Q: The target is the TonB C-terminal domain-containing protein from Comamonadaceae, and the starting binder is an antibody Fv with a heavy chain (HC) and a light chain (LC). Residues are numbered sequentially along each chain.
Target sequence: MEVTQGQTQYIREPRVTYPAMSKRLGEAGVVIVAVYFNNAGIPKRAEIFKSSGYDRLDQAARDAALSSQVTPFRQPGANEATVYLLKAPFNFTLTQ
Starting HC and LC sequences: VH: EVQLVQSGAEVKKPGASVKVSCKASGYNVLNYNMHWVRQAPGQGLEWMGRIQFFYGNTNYAQKFQGRVTMTRDTSISTAYMELSRLRSDDTAVYYCARFNSGYWGQGTLVTVSS VL: QSVLTQPPSVSEAPRQRVTISCSGSSSNIGSDYVHWYQQLPGKAPKLLIYYNDERPAGVSDRFSGSKSGTSASLAISGLQSEDEADYYCAAVDNSLLAHVFGGGTKLTVL

Predicted starting complex, target first:
């Protein structure tokens, strides 16, 4: 089941770390991560939905997504096996 | 250093609207939500809603649904909160905030009087 | 009436210890993290404790938080006159899909 940010709240926001080597190499871009939450709002799997073009940034975004937690889901007919997909954006911008 | 700088105080008549701005600096706004909290004189804190900078998705407290609109302009790292059909009990200090890191704007006093 | 219940005021002597309670429900404190804010007169709130018991950088270890069941507590040891402030607990409520605050507790250091 796919959800948007507006249908849930972070109770632990992603901790985003810009990789030091990426800063040195001038790597920048946007990563969209497909994050799969269980019904308790705990992330169980994260996959790159849209790559930045840089593996190092993509991995940093995946790690950030897996550090998050959202409010538990209470959907009619859902059970403990129900999986919730959130497409989370991570922007890596070099400061001018 | 992270800063959230809000627009200045406003005086409004009942029935009018107010739009408060919050300009963020010192961090990448596209990775975080911006929250709005108000505090009536002598009263506690009341969460109004939040906006996700990247997609512009919003979540509003039920009490304000239909009267509040939160927007942002990513090009100038600025969030906005507009409250319509103002009443005297909307008199409050309005704050923007980035919650998990404890950054708050300085507050914007909105006074609604006839 | 606030979703989270705090005593309206507490007081204690300098150098002593005080606790401020915060009572909620299974839809907020019982399933989510509790955060605490200090608000000095005329100032914006300042984050004091987050994720139940963690202190942000720059917050004195005189401040501590705990959570049990649907209740949370902020403890302040070694009370100083500058600790006089309003204190708010906060959490996310899963039923409301909203952030909720306690009504606030005014601390007086006698």
Structures and binding outcomes alike are predictions computed from modelled complexes of the two partners, not measurements. The first round makes two edits at once, HC N28F in CDR-H1 and LC V92T in CDR-L3. How does N28F/V92T fare?

A: The pair is predicted to be strongly damaging, so the parent sequence stays as it is. In the parent, HC N28 lies against the target's N91 and hydrogen-bonds to its backbone, while LC V92 packs against the target's Q9, I11 and T71. With both edits in place, the model no longer settles on a trustworthy binding arrangement. Phenylalanine cannot replace the hydrogen bond of N28, which may be part of the problem, but the round cannot say which edit does the harm.

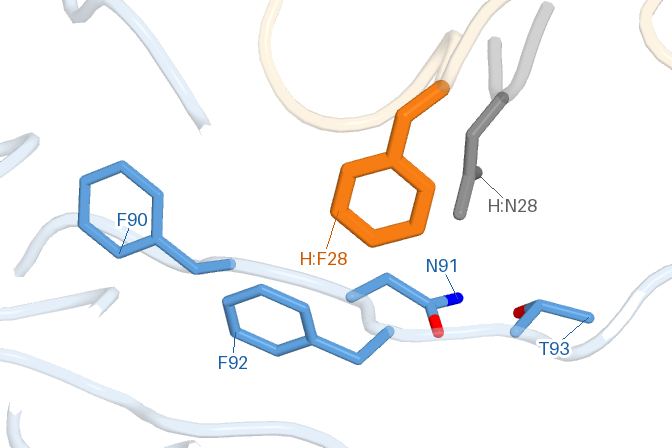
HC N28F near the target's F90, N91, F92 and T93, with the old side chain in gray, the new one in orange, the target's residues in blue, and the variant laid onto the earlier design's pose. Here and below, any dashes link polar atoms that lie close in one sampled model; only those that persist from model to model count as bonds in the text.

Q: The next round edits CDR-H1 one position earlier, HC Y27K. What does that do?

A: It is expected to be a far weaker binder, and the parent sequence is kept. Y27 makes no lasting contact with the target, yet with lysine there the predicted complex loses its definition. The edit swaps a large aromatic ring for a flexible, positively charged chain, but the contacts do not explain why that costs so much.

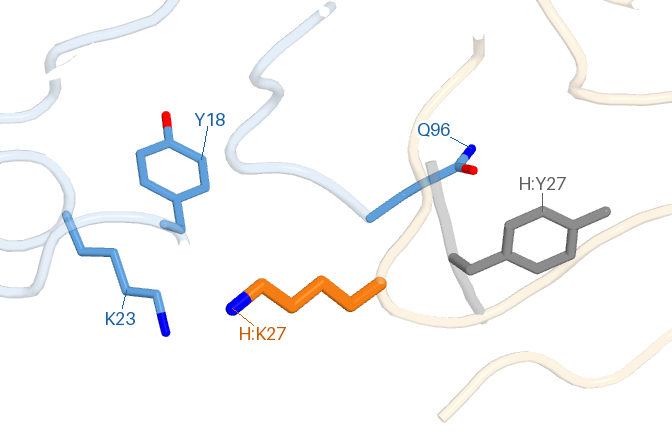
HC Y27K, shown with the target's Y18, K23 and Q96.

Q: Moving to CDR-H2, what happens with HC R50Y?

A: This edit is predicted to be severely damaging and is not carried forward. R50 hydrogen-bonds to the backbone of the target's Q5 and T8 and also to Q9, and it packs against Q5. Tyrosine in its place leaves no dependable pose. A likely reason is that one hydroxyl group cannot stand in for arginine's several hydrogen-bonding groups.

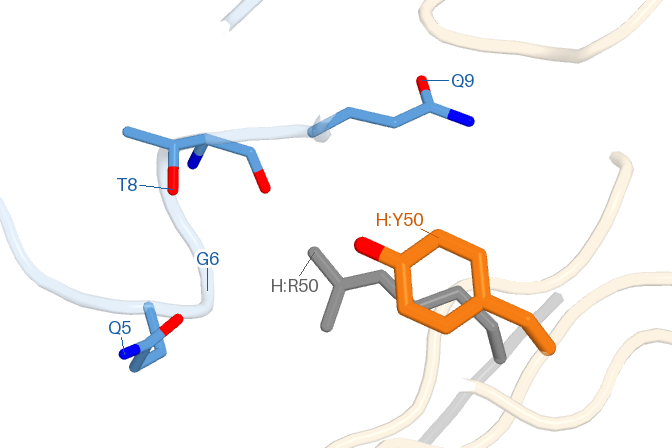
HC R50Y, shown with the target's Q5, G6, T8 and Q9.

Q: On the light chain, how does LC Y33D in CDR-L1 turn out?

A: It is expected to be a weaker binder, though the drop is less steep than in the rounds so far. The parent sequence stands. Y33 packs against the target's I11 and hydrogen-bonds to Q69; with aspartate, the model cannot place the binder with confidence. A small, charged side chain is probably a poor substitute for an aromatic ring beside greasy I11.

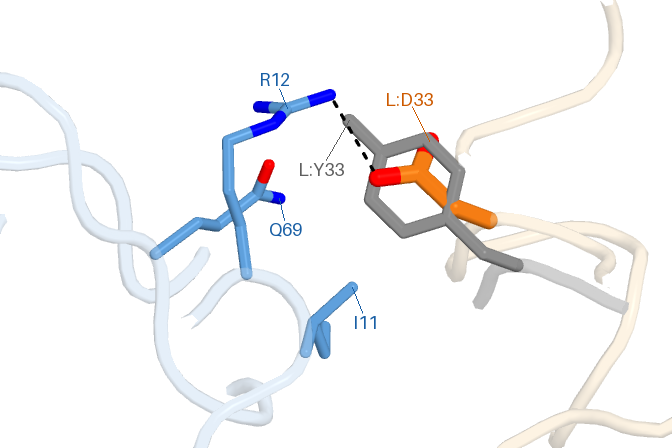
LC Y33D, shown with the target's I11, R12 and Q69.

Q: Back in CDR-H2, what about HC Q52D?

A: Much worse: the edit is predicted to be highly damaging, and the parent sequence is unchanged. Q52 packs against the target's Q5. Aspartate is a little shorter and brings a negative charge, and the complex is no longer confidently placed. The neutral Q5 offers that charge no partner, which may be why it does not suit this spot.

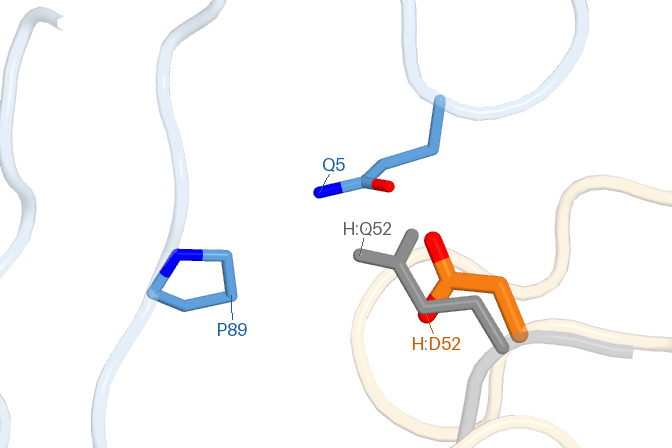
HC Q52D, shown with the target's Q5 and P89.

Q: HC N33D, in CDR-H1, also puts an aspartate in place of a neutral side chain. What is its outcome?

A: This one is predicted to be advantageous, so D33 joins the parent sequence. The contacts give little hint of why. N33 only grazes the target's Q5, Y10 and E13, and D33 has no more than a slight touch on Q5. Elsewhere, HC R50 gains packing against the target's Q9, a modest change that does not clearly account for the gain.

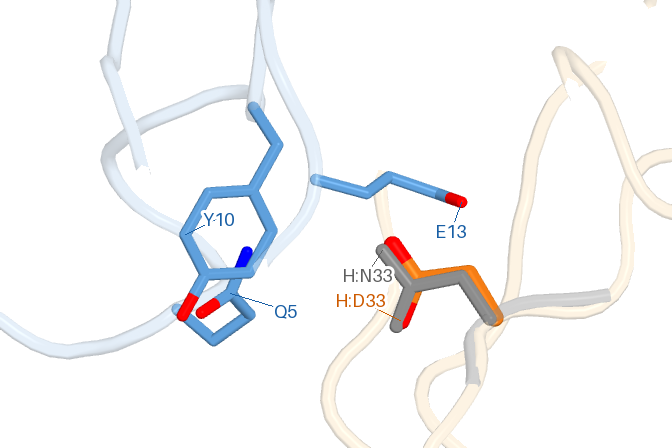
HC N33D, shown with the target's Q5, Y10 and E13.

Q: With D33 in place, the next round tries HC N100K in CDR-H3. Does it help?

A: No, it is expected to be a far weaker binder, and the parent sequence keeps N100. On paper the new contacts look attractive. N100 has only a marginal touch on the target's E13, whereas K100 packs against E13 and hydrogen-bonds to the backbone of Y10. LC Y51 also gains a hydrogen bond to the backbone of E13, while HC N28 loses one to N91. That single loss seems too small to explain so large a drop, so the reason stays open.

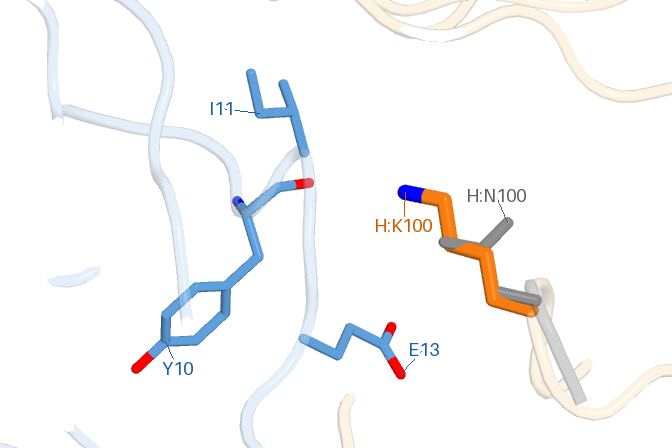
HC N100K, shown with the target's Y10, I11 and E13.

Q: Next come two light-chain edits together, LC D32T in CDR-L1 and LC L97I in CDR-L3. How does D32T/L97I do?

A: The pair is predicted to be highly advantageous, and both edits enter the parent sequence. T32 keeps D32's packing against the target's I11. I97 keeps its packing on T8 and T71 and its own backbone hydrogen bond to Q9, but gives up contact with Q7 and side-chain packing on Q9. HC W47 and HC N59 now pack against Q9, where LC V92 no longer does, and LC Y51 hydrogen-bonds to the backbone of E13. Removing a charge that sat against greasy I11 may help, but the two edits are never separated, so neither can claim the gain.

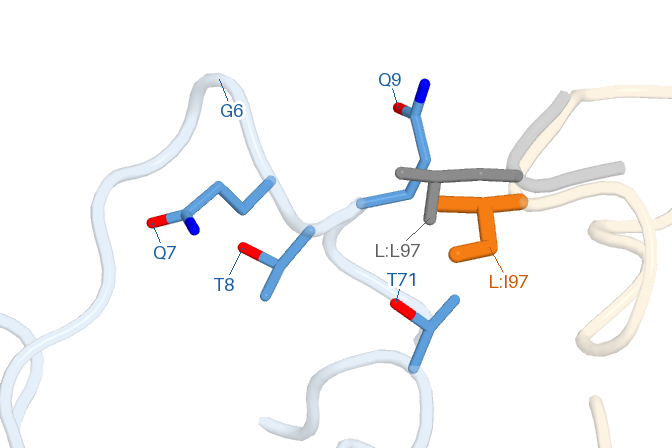
LC L97I, shown with the target's G6, Q7, T8, Q9 and T71.

Q: From this new parent, what does LC E54Q in CDR-L2 do?

A: It is predicted to be tolerated, with binding about level, so the parent sequence keeps E54. E54 forms a salt bridge with the target's R12, and Q54 has no steady contact at all. The charge pairing apparently contributes little to the predicted binding, perhaps because its benefit is offset by the cost of stripping water from both charges.

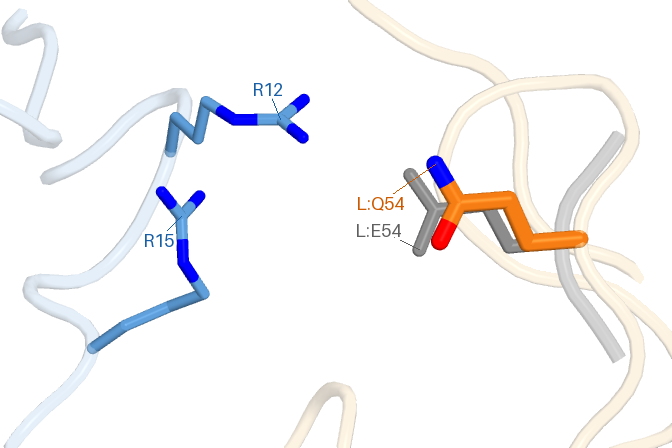
LC E54Q, shown with the target's R12 and R15.

Q: HC Q52D comes up again, now in the improved parent. Is the answer different?

A: Only in degree: it is still expected to be a weaker binder, though not by as much as before, and Q52 stays. This time the pose holds, and D52 still packs against the target's Q5. HC Y55 even gains packing on Q5 and a hydrogen bond to the backbone of K87, and LC H99 gains one to Q9, while LC Y33 loses its bond to Q69. An unpaired charge beside neutral Q5 remains a plausible reason in both settings.

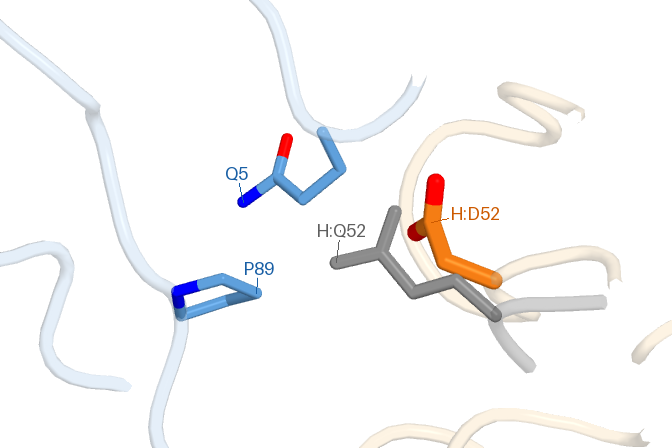
HC Q52D in the improved parent, shown with the target's Q5 and P89.

Q: What about HC L30Q, back in CDR-H1?

A: The edit is predicted to be tolerated, with no real change, and the parent sequence is kept. Both L30 and Q30 pack against the target's N91. Since N91 is itself polar, it probably has no strong need for a greasy partner here.

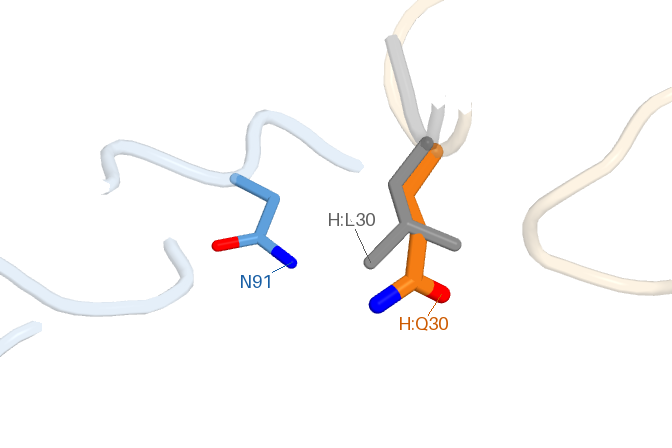
HC L30Q, shown with the target's N91.

Q: And its neighbour, HC N31Y?

A: That is predicted to be severely damaging, and N31 remains. Y31 retains both the hydrogen bond to the backbone of the target's N91 and the packing on N91, and adds contact with F92. The one listed loss is distant: LC Y33's hydrogen bond to Q69. Extra contact is clearly not enough here, and the much larger side chain may simply fit this place badly.

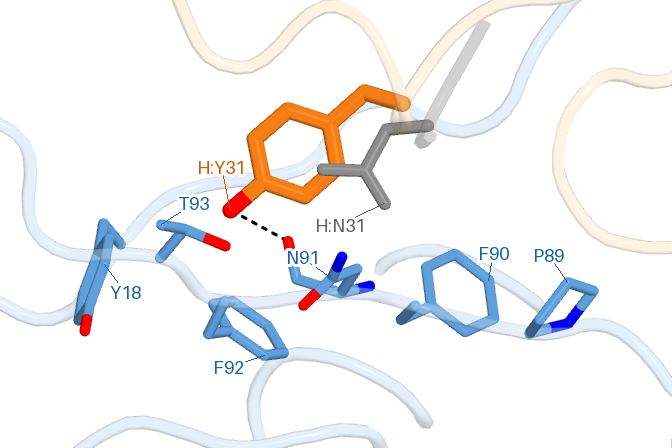
HC N31Y, shown with the target's Y18, P89, F90, N91, F92 and T93.

Q: HC D33T revisits the position changed earlier. What happens when the aspartate becomes threonine?

A: It is expected to be a weaker binder, so D33 stays. In the parent, D33 sits near the target's E13, a pairing of like charges that would normally look unfavourable. T33 removes that clash but has no steady contact of its own. HC N59 loses its packing on G6 and its hydrogen bond to the G6 backbone, and LC I97 loses packing on T71. Those losses fit the weaker prediction, though they do not show why aspartate is preferred.

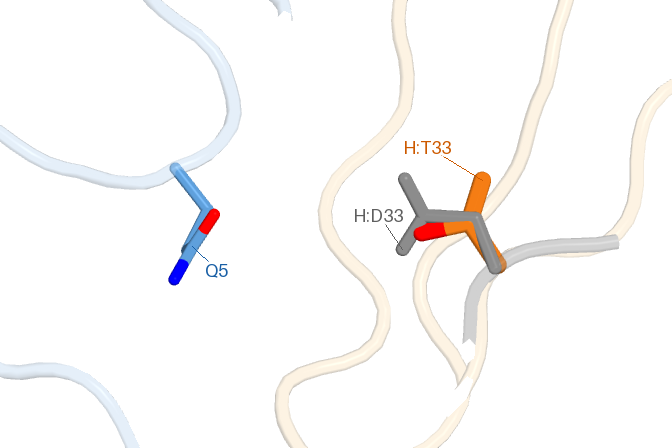
HC D33T, shown with the target's Q5.

Q: LC Y33W keeps an aromatic ring where aspartate was tried before. Does that work?

A: Not as well as tyrosine: the edit is predicted to be damaging, and the parent sequence holds. W33 makes the same listed contacts as Y33, packing on the target's I11 and R12 and hydrogen-bonding to Q69. The contacts therefore cannot explain the drop, though tryptophan's greater bulk might be harder to fit.

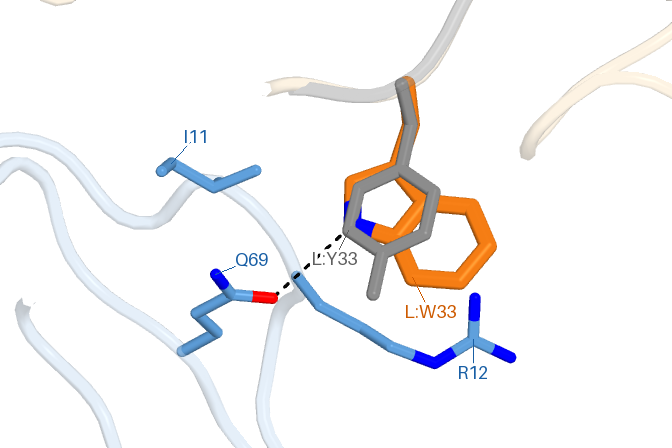
LC Y33W, shown with the target's I11, R12 and Q69.

Q: The following round pairs LC Y51I in CDR-L2 with LC A98L in CDR-L3. What is the effect of Y51I/A98L?

A: The pair is predicted to be tolerated, roughly matching the parent sequence, which is retained. I51 still packs on the target's R12 but loses Y51's hydrogen bond to the backbone of E13. At position 98, alanine's faint touch on Q9 disappears with leucine. The whole pose also shifts: HC N31 trades N91 for V16, HC Y32 picks up E13 and the backbone of P14, and contacts from HC N28 to T93 and from HC W47 to Q9 are lost. Gains and losses may balance, but the shift makes it hard to judge either edit alone.

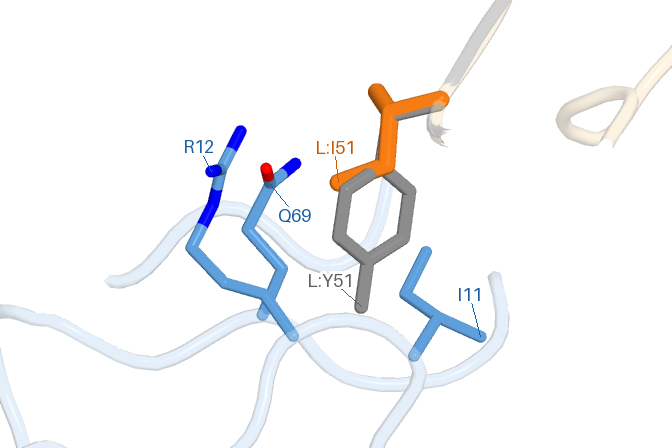
LC Y51I, with the old binder laid onto the new pose, shown with the target's I11, R12 and Q69.

Q: Two heavy-chain edits come next, HC L30W in CDR-H1 and HC N100S in CDR-H3. How does L30W/N100S compare?

A: It is on a par with the parent sequence, so the pair is predicted to be tolerated but is not carried forward. W30 packs on the target's N91 as L30 does. S100 hydrogen-bonds to E13, which N100 barely reaches, while HC N59 loses its packing on G6. That small trade is consistent with a level result, though opposing effects of the two edits could be hidden in it.

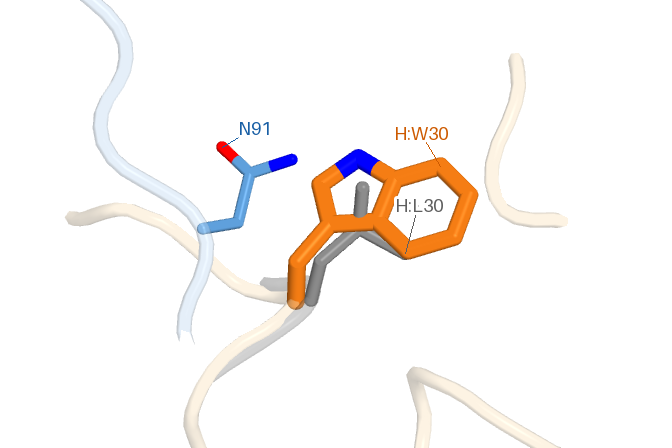
HC L30W, shown with the target's N91.

Q: What does the pair HC N31F in CDR-H1 and HC Y55F in CDR-H2 do?

A: N31F/Y55F is expected to be a far weaker binder, and the parent sequence stays. F31 spreads over the target's V30, P89, F90 and N91 but has lost N31's hydrogen bond to the N91 backbone. F55 packs on K87 as well as P89, HC F54 reaches I32, and LC H99 bonds to Q9. Against that, HC N28 loses its hydrogen bonds to T93 and the N91 backbone, and HC L30 loses its packing on N91. Bulk at position 31 is a plausible culprit, as it would also fit the tyrosine result, but Y55F cannot be cleared.

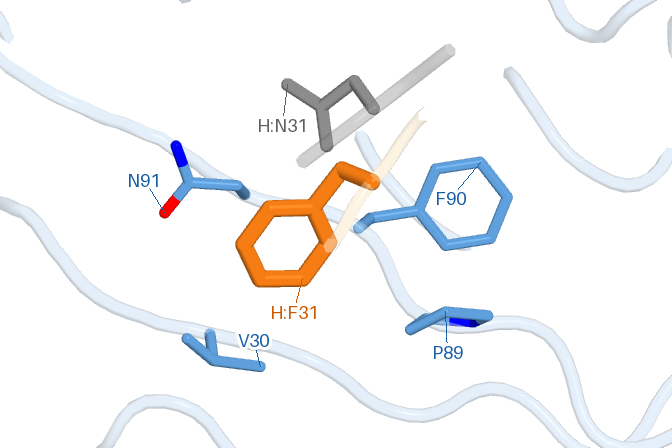
HC N31F, shown with the target's V30, P89, F90 and N91.

Q: Which sequence is the overall best, then?

A: It is the parent sequence carrying HC N33D, LC D32T and LC L97I, and it is expected to be a far stronger binder than the starting design.
Best HC and LC sequences: VH: EVQLVQSGAEVKKPGASVKVSCKASGYNVLNYDMHWVRQAPGQGLEWMGRIQFFYGNTNYAQKFQGRVTMTRDTSISTAYMELSRLRSDDTAVYYCARFNSGYWGQGTLVTVSS VL: QSVLTQPPSVSEAPRQRVTISCSGSSSNIGSTYVHWYQQLPGKAPKLLIYYNDERPAGVSDRFSGSKSGTSASLAISGLQSEDEADYYCAAVDNSLIAHVFGGGTKLTVL

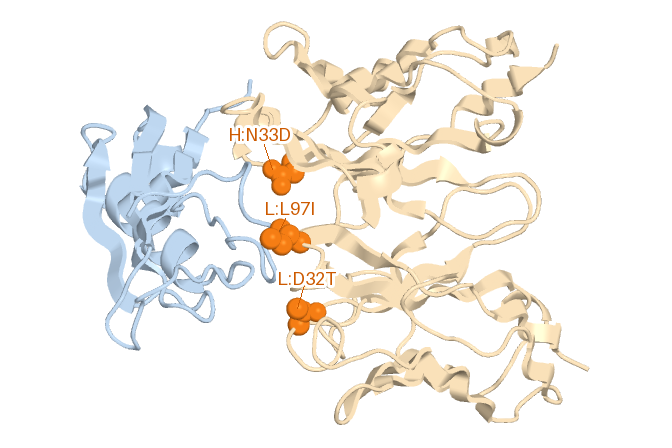
The whole final complex, with the target in pale blue, the binder in pale orange, and the side chains that differ from the start, HC D33, LC T32 and LC I97, as orange spheres.

Q: What does this target want from a binder?

A: The predictions favor a heavy chain that meets the target's exposed backbone with well-placed polar groups. HC R50 is central, reaching the backbone of Q5 and T8 as well as Q9, and tyrosine cannot replace it. HC N31 should stay small and polar beside N91: tyrosine fails there alone, and phenylalanine fails alongside Y55F. HC N28 makes similar bonds, but its only edit came paired with another, so its importance is likely rather than shown. HC Q52 should stay neutral next to Q5, since aspartate loses in both settings.

HC D33 is favored over both asparagine and threonine, despite its closeness to E13 and without a clear explanation. HC Y27 and HC N100 show that a weak contact does not make a position free: lysine is strongly disfavored at each. HC F54 and Y55 supply greasy and aromatic packing around V30 and P89, though F54 is never edited and Y55 never on its own.

On the light chain, LC Y33 is best left as tyrosine against I11, R12 and Q69, as both aspartate and tryptophan do worse. Threonine at LC 32 and isoleucine at LC 97 are favored as a pair, with their separate shares unknown. There is more freedom at HC L30, where glutamine is tolerated, and at LC E54, where the salt bridge to R12 seems dispensable. The broader caution is to avoid bulk at HC 31 and stray charge at HC 52, and not to assume that more contacts mean a better predicted binder.